# Reading an antibody interface with a DUF3781 protein, substitution by substitution

The starting design is an antibody Fv set against a DUF3781 domain-containing protein from Bacillota. Every structure here, and every gain, loss or tie, is a computational estimate rather than a measurement.

Starting design: VH: QVQLQQSGPRLVRPSQTLSLTCAISGDSINNDLLSWNWIRQSPSRGLEWLGYTYLDSTEFNDYAVSVKSRITVNPDTSRNQFTLQLNSVTPEDTALYYCARETVLFYFDYWGQGTLVTVSS VL: QSALTQPASVSGSPGQSITISCTGTSSDVRNITTVSWYQQHPDKAPKVLLYYFSRRPSGVSSRFSGSKSGNTASLTISGLQAEDQADYHCSSLDSNNQTVFGGGTKLTVL

Target: MSKQSVILELIRTHICYTPRVFQRINKKLAVNLSEVEIKDLVNHILIQPDEIKRCGKNYYIRSRKARIELTVNAGNYRLITASKYTEVDGF

Modelled complex:
């Protein structure tokens, strides 16, 4: 098992949500998803992400198909936010 | 109400380019969490995803391996539509072609009416 | 050969429950959790019934339900009605995050 696969398994198993994160995600993504739909979106991304990296206290998980980056606290696995990102060559 | 309206020729000769257009109403092609897809259906292969375009600040595309060397999907923001171009067609490309919107939750919620394209001499 | 295998046909009588399977391979479809199900009547575009293996979009009857076990996703139609006679397709993401469809299942209501 790669180190990245072990980290991903830990994230999938332990990811957790505070009530405020759902409203934040809807605002950040400009959508109006229910809590269940947001959890489904997050779980969908965590099944097969394109990139996982750690920077400081957080994991950053990207999906090119979704155009979304998840920010997850590496210490307690709280979902911090979800943001749009643009895949731009050279940046 | 979102609607996808397809147009394009129904008969194409072998070796020519198949071109179809999908016009979007009730939504914008610039919606950066959605993708705009072409899917075809034939008796021998069933439903077959061909490719998509996703447009925000830059255009992203992805294409099925089976057609990657011959396909282009182009957005047209000024007309709020997108097109399929499939080059060098053969009778194997005869199929019912659909355009479809893929939601942020990765399912196709709106489909065009379908265009049966026949490739023959 | 499709990465998602469905039975070619199933049949049932009005009022019965029927189940349609969609089985992925470990090499092409890593996780059937992302399966979506579509209903297609003759000469019509497909219409989504379920996504994320079991979630129903707004407006889809609760007679349609989904489950998964091992590498197989299942669509169950309860209280079978004549209008359920249609083709049913599963779809998922392959190892390159590209959409793949199963071969389709023709449901006949007897």
């Amino acid at each position: 098992m790669s180190k990245q696969s072990v980290i991903l398994e830990l994230i999938r198993t332990h990811i957790c949500y505070t009530p405020r994160v759902f409203q934040r995600i809807n605002k950040k993504l400009a959508v109006n998803l229910s809590e269940v739909e947001i959890k489904d979106l997050v779980n969908h991304i965590l099944i097969q992400p394109d990139e996982i990296k750690r920077c400081g206290k957080n994991y950053y998980i990207r999906s090119r198909k979704a155009r979304i980056e998840l920010t997850v606290n590496a210490g307690n696995y709280r979902l911090i936010t979800a943001s749009k990102y643009t895949e731009v060559d050279g940046f | 109400q979102v609607q996808l309206q397809q147009s394009g020729p129904r008969l194409v000769r072998p070796s020519q380019t198949l071109s179809l257009t999908c016009a979007i109403s009730g939504d914008s092609i610039n919606n950066d969490l959605l993708s705009w897809n072409w899917i075809r259906q034939s008796p021998s292969r069933g439903l077959e995803w061909l490719g998509y375009t996703y447009l925000d600040s830059t255009e992203f595309n992805d294409y099925a391996v089976s057609v990657k060397s011959r396909i282009t999907v182009n957005p047209d923001t000024s007309r709020n539509q997108f097109t399929l171009q499939l080059n060098s067609v053969t009778p194997e490309d005869t199929a019912l072609y659909y355009c479809a919107r893929e939601t942020v939750l990765f399912y196709f919620d709106y489909w065009g009416q379908g265009t049966l394209v026949t490739v023959s001499s | 050969q499709s990465a998602l295998t469905q039975p070619a046909s199933v049949s049932g009588s009005p009022g019965q429950s029927i189940t349609i399977s969609c089985t992925g391979t470990s090499s092409d479809v890593r996780n059937i959790t992302t399966v979506s199900w579509y209903q297609q009547h003759p000469d019509k575009a497909p219409k989504v019934l379920l996504y994320y293996f079991s979630r129903r979009p707004s407006g889809v009857s609760s007679r349609f339900s989904g489950s998964k076990s091992g590498n197989t996703a299942s669509l169950t139609i309860s209280g079978l009605q004549a209008e359920d006679q249609a083709d049913y397709h599963c779809s998922s993401l392959d190892s390159n995050n590209q959409t793949v469809f199963g071969g389709g299942t023709k449901l006949t209501v007897l």

Numbering runs sequentially along each chain. Binder residues are labelled heavy or light; all others belong to the target.

In CDR-H3, heavy V104, L105 and F106 cover a patch that includes target L33, L41 and H44, while heavy E102 forms a salt bridge with target K65. To one side, heavy D32 pairs with target K84 and heavy Y54 rests on target R67. To the other, the light chain follows a target helix, with light R55 pairing with target D40 and light N97 hydrogen-bonding to target Q48 just beyond it.

## Round 1: heavy L33N and F106L, light N97Q

Honestly, this mutant looks like a step backward in predicted binding. Heavy N33 trades packing for hydrogen bonds to target A30 and K84, and light Q97 reaches target D50 but gives up the Q48 side chain. The smaller heavy L106 loses target L41 and A66, a plausible cost, though the three effects cannot be separated.

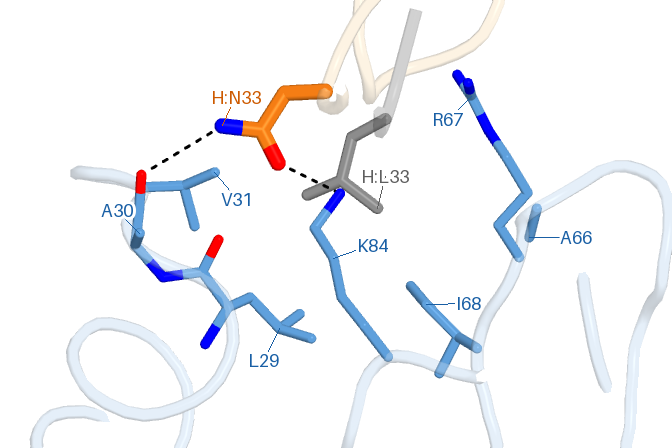
Heavy L33N near target L29, A30 and K84, with the old side chain gray, the new one orange and target residues blue. Only one of the repeated predictions is pictured each time, with dashes for its possible hydrogen bonds; a bond that most other predictions lack is treated as absent in the text.

## Round 2: heavy Y54D, light Y52Q and N97H

The sequence containing these substitutions is predicted to bind far more loosely. It has no reliable pose, so only the old contacts offer clues. Heavy Y54 lay on target R67, and light Y52 on target D40, N43 and H44. Losing both rings, along with the amide that held target Q48, may be too much at once.

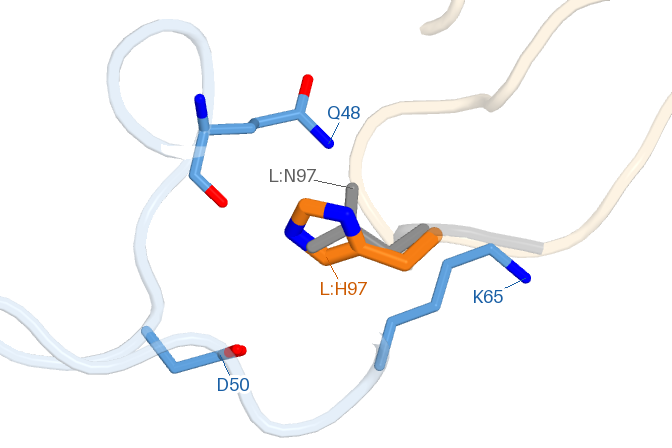
Light N97H, overlaid on the earlier pose, near target Q48, D50 and K65.

## Round 3: heavy V104I

With heavy V104I built in, the target is expected to find the binder a tighter partner. Valine reaches only target L33; isoleucine, one carbon larger, also reaches L41 and I68. It probably fills this hydrophobic patch more completely, and the substitution is carried forward.

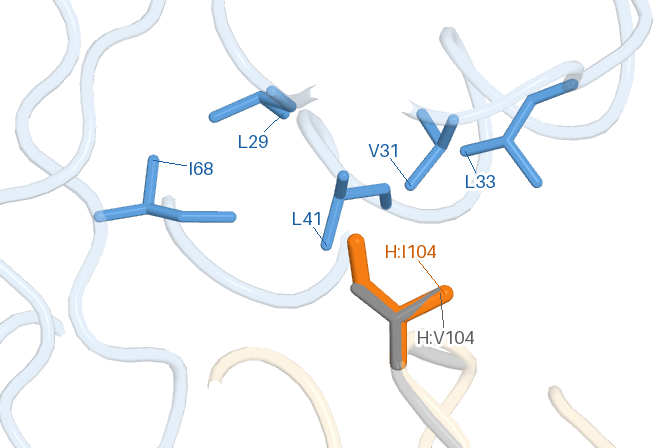
Heavy V104I among target L33, L41 and I68.

## Round 4: heavy D32E, light T34D and R55H

Introducing these substitutions sharply decreases predicted affinity, and the binder cannot be placed with confidence. Histidine is shorter than arginine and mostly neutral, so it would struggle to keep the salt bridge to target D40. The other changes lengthen the acid facing target K84 and put a charge against H44.

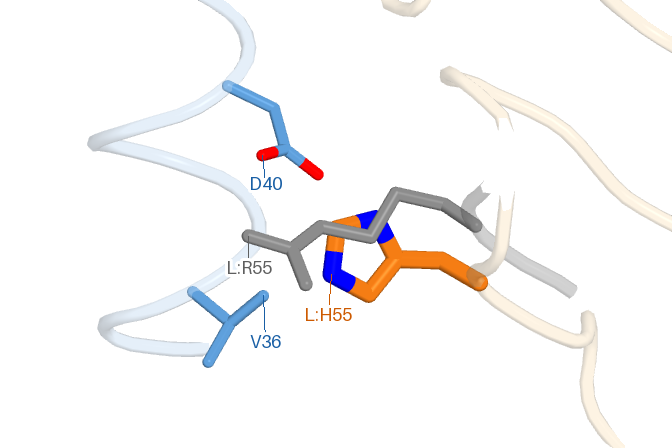
Light R55H beside target V36 and D40.

## Round 5: heavy D32E, T58V and F106S

This variant is predicted to bind far less avidly than the best design so far, and its placement is uncertain. Heavy T58 only grazed the target, and heavy D32E preserves the charge facing target K84. Suspicion therefore falls on serine, too small and polar to replace a ring spanning target L41, H44, K65 and A66.

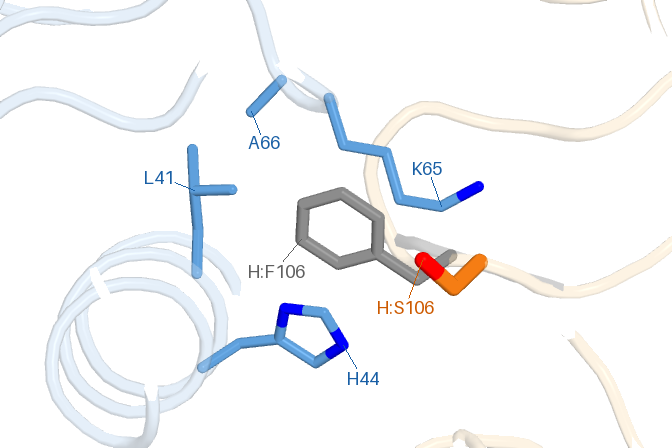
Heavy F106S with target L41, H44, K65 and A66.

## Round 6: heavy L105H

Predicted affinity after heavy L105H: greatly reduced. Leucine lay against target E37 and L41, and with histidine no dependable complex emerges. This lone substitution suggests that a flat, polar ring suits that helix surface poorly.

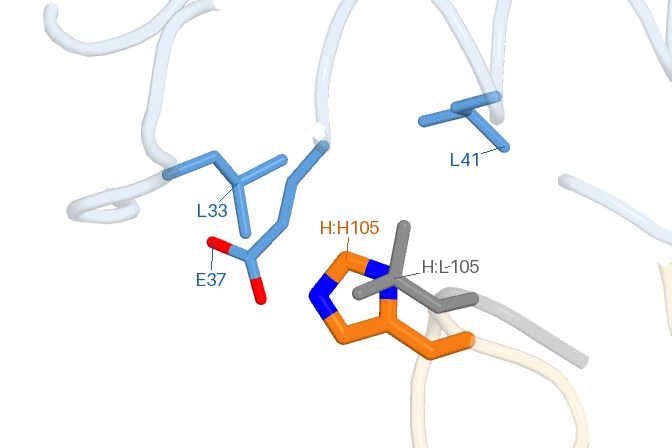
Heavy L105H near target L33, E37 and L41.

## Round 7: heavy F60H and F106L, light T34D

This mutant looks like a long step backward in computed binding. The original residues touched target R64, the patch around L41, and H44, respectively; the new contacts cannot be established. Heavy F106L and light T34D have each now appeared in two losing variants, though never alone.

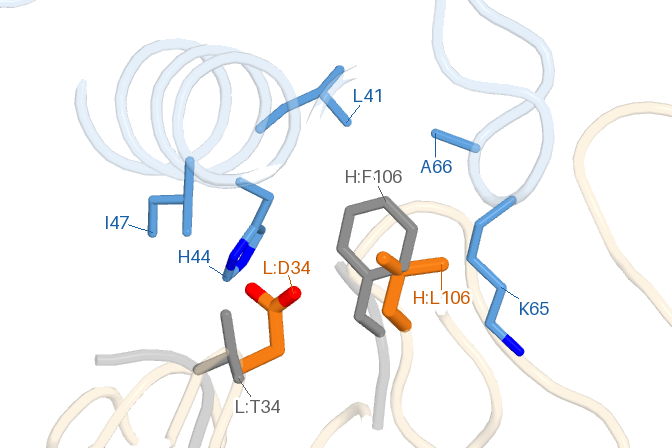
Heavy F106L and light T34D around target L41, H44, I47 and K65.

## Round 8: heavy L33N, Y54S and T58R

The sequence containing this trio is predicted to bind more tightly. Heavy N33 exchanges leucine's packing on target L29 and K84 for a hydrogen bond to the L29 backbone and contact with V31. Heavy S54 hydrogen-bonds to target R67, where tyrosine had packed, and heavy R58 reaches target V88. Heavy D32 now holds target K84 by a backbone hydrogen bond instead of a salt bridge.

All three are carried forward. Heavy L33N was also in the losing set of round 1, which shows why a group's result cannot be assigned to each member.

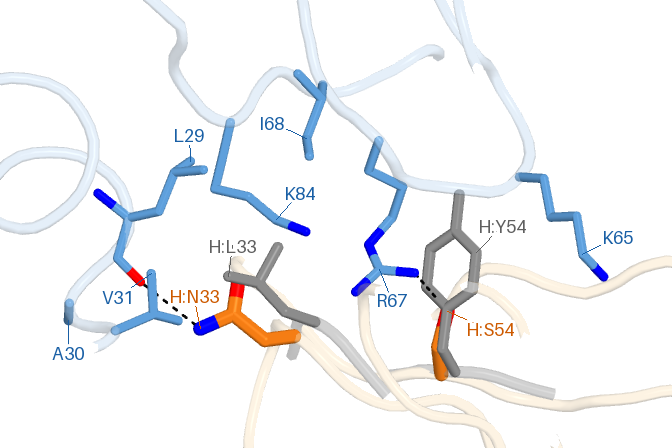
Heavy L33N and Y54S near target L29, V31, R67 and K84.

## Round 9: heavy D56G, light R55F and L93H

With these built in, the target is expected to find the binder a much looser partner. Light F55 still covers target V36 and D40 but has no charge for the salt bridge, so similar packing may hide a real loss. Heavy G56 nearly lets go of target R67, while light H93 keeps contact with target H44.

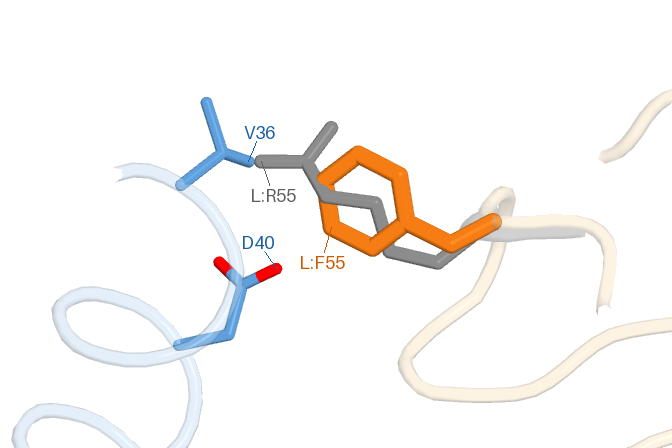
Light R55F beside target V36 and D40.

## Round 10: heavy D32S and S57A, light Y51A

Introducing these substitutions leaves predicted affinity about unchanged, and they are not kept. Heavy S32 retains the backbone hydrogen bonds with target R67 and K84, while heavy S57 and light Y51 were only brushing the target. That may explain why smaller side chains are tolerated.

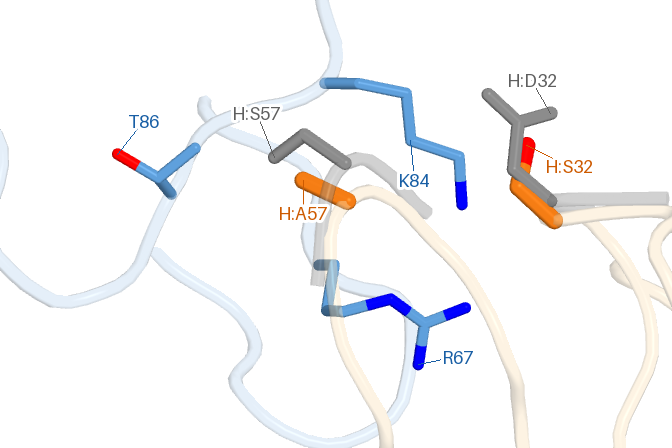
Heavy D32S and S57A near target R67, K84 and T86.

## Round 11: heavy S54Y, F60H and F106L

This variant is predicted to bind less avidly than the best design so far. Heavy Y54 replaces a hydrogen bond to target R67 with packing, and heavy H60 shifts from that arginine to target T86. Heavy L106 again loses target L41 and A66, strengthening the inference that the broader ring fits better.

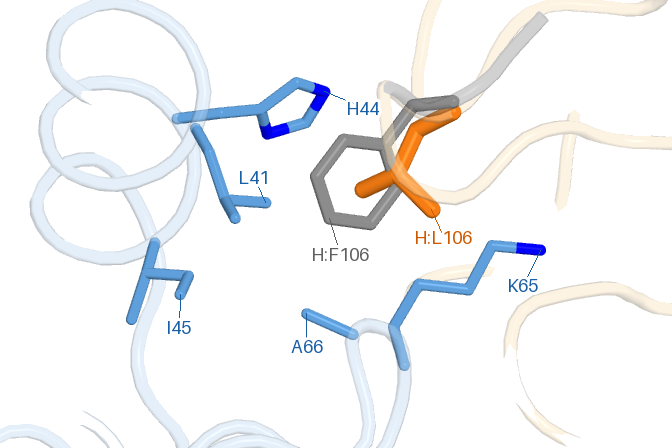
Heavy F106L with target L41, H44, K65 and A66.

## Round 12: heavy S35H, light R30K and N31Y

Predicted affinity after these substitutions: improved. Two positions with no stable contact join the interface. Heavy H35 rests on target K65 and hydrogen-bonds to its backbone, and light K30 lies along target I47 and Q48. Light Y31 gives up asparagine's contact with target I47, so it may be a passenger. All three are carried forward.

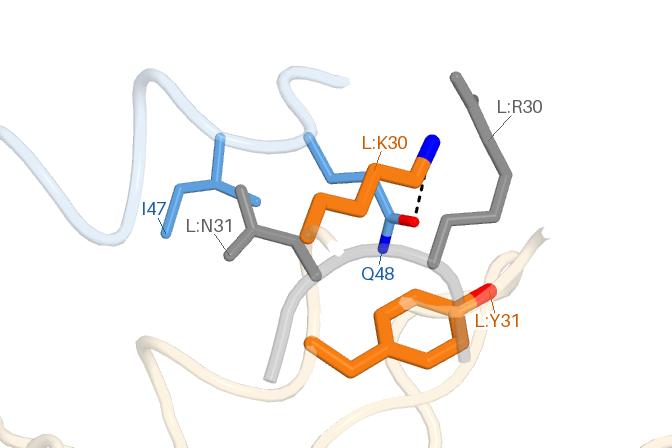
Light R30K and N31Y near target I47 and Q48, with the old binder overlaid on the new pose.

## Round 13: heavy E102S and L105I, light S95M

Honestly, this mutant looks like a large predicted setback, with no trustworthy pose. Heavy E102S removes the acid paired with target K65, heavy L105I moves the side-chain branch facing target E37 and L41, and light S95M adds bulk near target Q48. Any of these could contribute.

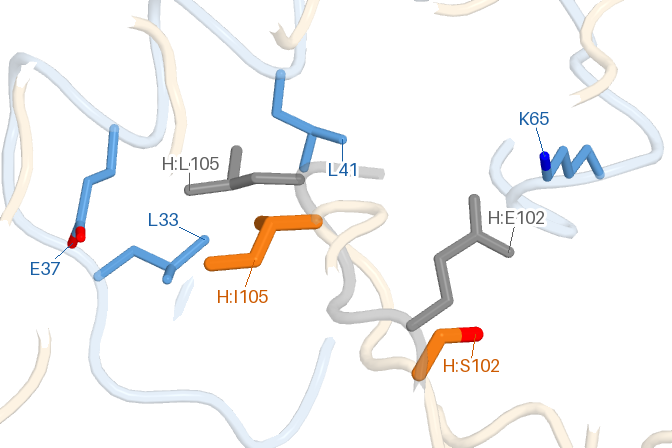
Heavy L105I and E102S near target E37, L41 and K65.

## Round 14: heavy D56K and I104V, light N97W

The sequence containing these substitutions is modelled to bind far more loosely. Heavy K56 puts a positive charge where aspartate paired with target R67, and heavy V104 loses target L41. Light W97 spreads over target H44, I45, S63 and K65 but forfeits the hydrogen bonds to Q48. The added surface apparently cannot repay these losses.

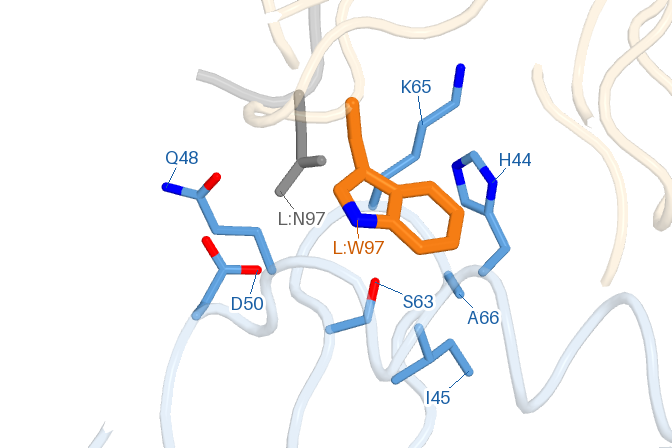
Light N97W among target H44, I45, Q48, S63 and K65.

## Round 15: heavy N33E

With heavy N33E built in, the target is expected to find the binder a much looser partner. Asparagine hydrogen-bonded to target K84 and the L29 backbone. Glutamate might seem a good match for lysine, but it is longer and cannot donate a hydrogen bond to a backbone carbonyl. Without a credible pose, that explanation stays tentative.

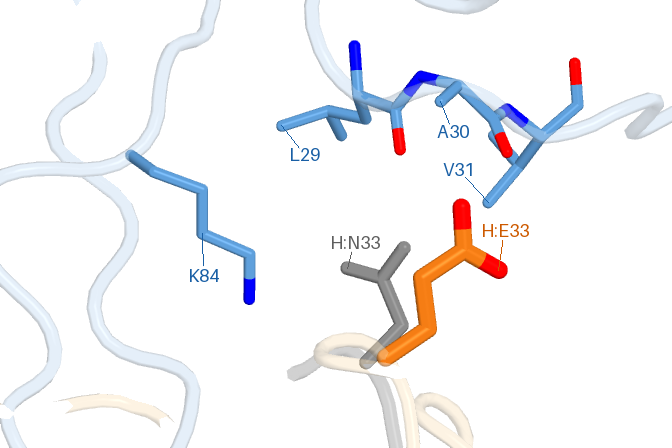
Heavy N33E, overlaid on the earlier pose, near target L29 and K84.

## Round 16: heavy F60L

Introducing heavy F60L leaves predicted affinity essentially unchanged. Leucine leans on target R67 as phenylalanine did, although heavy D32 loses its salt bridge to that arginine. The ring seems dispensable here, but the best design so far stands.

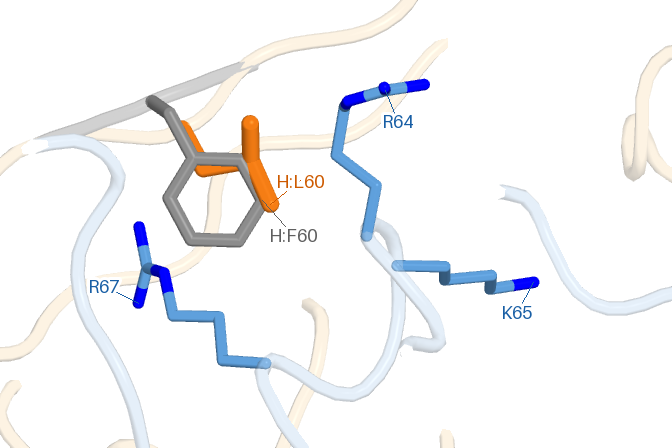
Heavy F60L near target R64, K65 and R67.

## Round 17: heavy D56Q, I104F and F106E

This variant is expected to bind far less avidly than the best design so far. Heavy F104 reaches more of the hydrophobic patch, including target L29, V31 and I68. However, target R67 loses its salt bridges to heavy positions 56 and 32. Heavy E106 hydrogen-bonds to target H44 but loses A66, and probably pays to shed water from its charge.

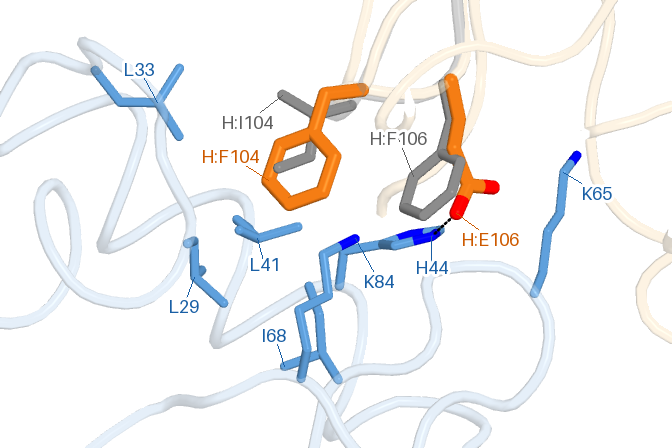
Heavy I104F and F106E among target L29, L33, L41, H44 and K65.

## Round 18: heavy I104V, light T33V and N97L

Predicted affinity after these substitutions: greatly reduced, with no convincing placement. Heavy I104V undoes the change from round 3, light T33V removes a hydroxyl beside target I47, and the light L97 side chain cannot hydrogen-bond to target Q48. Their individual costs are unknown.

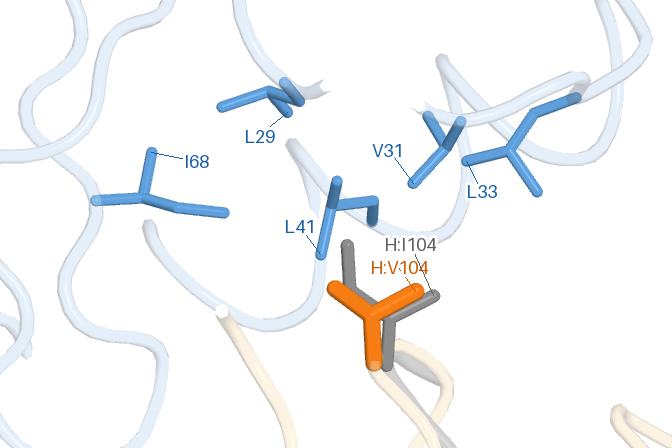
Heavy I104V near target L33, L41 and I68.

## The resulting design

The best design overall carries heavy L33N, S35H, Y54S, T58R and V104I with light R30K and N31Y. It is predicted to bind far better than the start, and its interface is modelled with confidence.

Final design: VH: QVQLQQSGPRLVRPSQTLSLTCAISGDSINNDNLHWNWIRQSPSRGLEWLGYTSLDSREFNDYAVSVKSRITVNPDTSRNQFTLQLNSVTPEDTALYYCARETILFYFDYWGQGTLVTVSS VL: QSALTQPASVSGSPGQSITISCTGTSSDVKYITTVSWYQQHPDKAPKVLLYYFSRRPSGVSSRFSGSKSGNTASLTISGLQAEDQADYHCSSLDSNNQTVFGGGTKLTVL

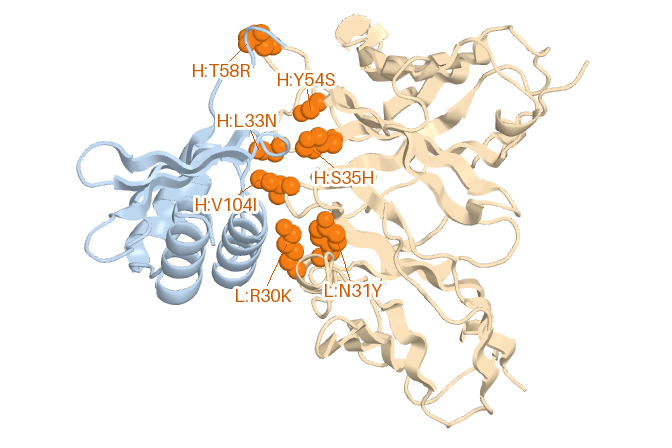
The final complex, with the target pale blue, the binder pale orange and side chains that differ from the start as orange spheres.

## What this target wants

The predictions favor a hydrophobic CDR-H3 over target L33, L41 and H44: isoleucine at heavy 104, leucine at heavy 105 and phenylalanine at heavy 106. Single substitutions support the first two, while the third rests on repeated losses in combinations.

Around that core, they favor complementary charges, with heavy E102 facing target K65, heavy D56 facing target R67 and light R55 facing target D40. They also favor hydrogen bonds to the target backbone, from heavy N33 to target L29, heavy H35 to target K65 and light N97 to target Q48. Most of this evidence comes from grouped substitutions.

Heavy 60 accepts leucine, and heavy 57 and light 51 appear to tolerate alanine. The predictions discourage smaller or polar residues in the core, glutamate at heavy 33, and trading a salt bridge or a well-placed amide for hydrophobic bulk.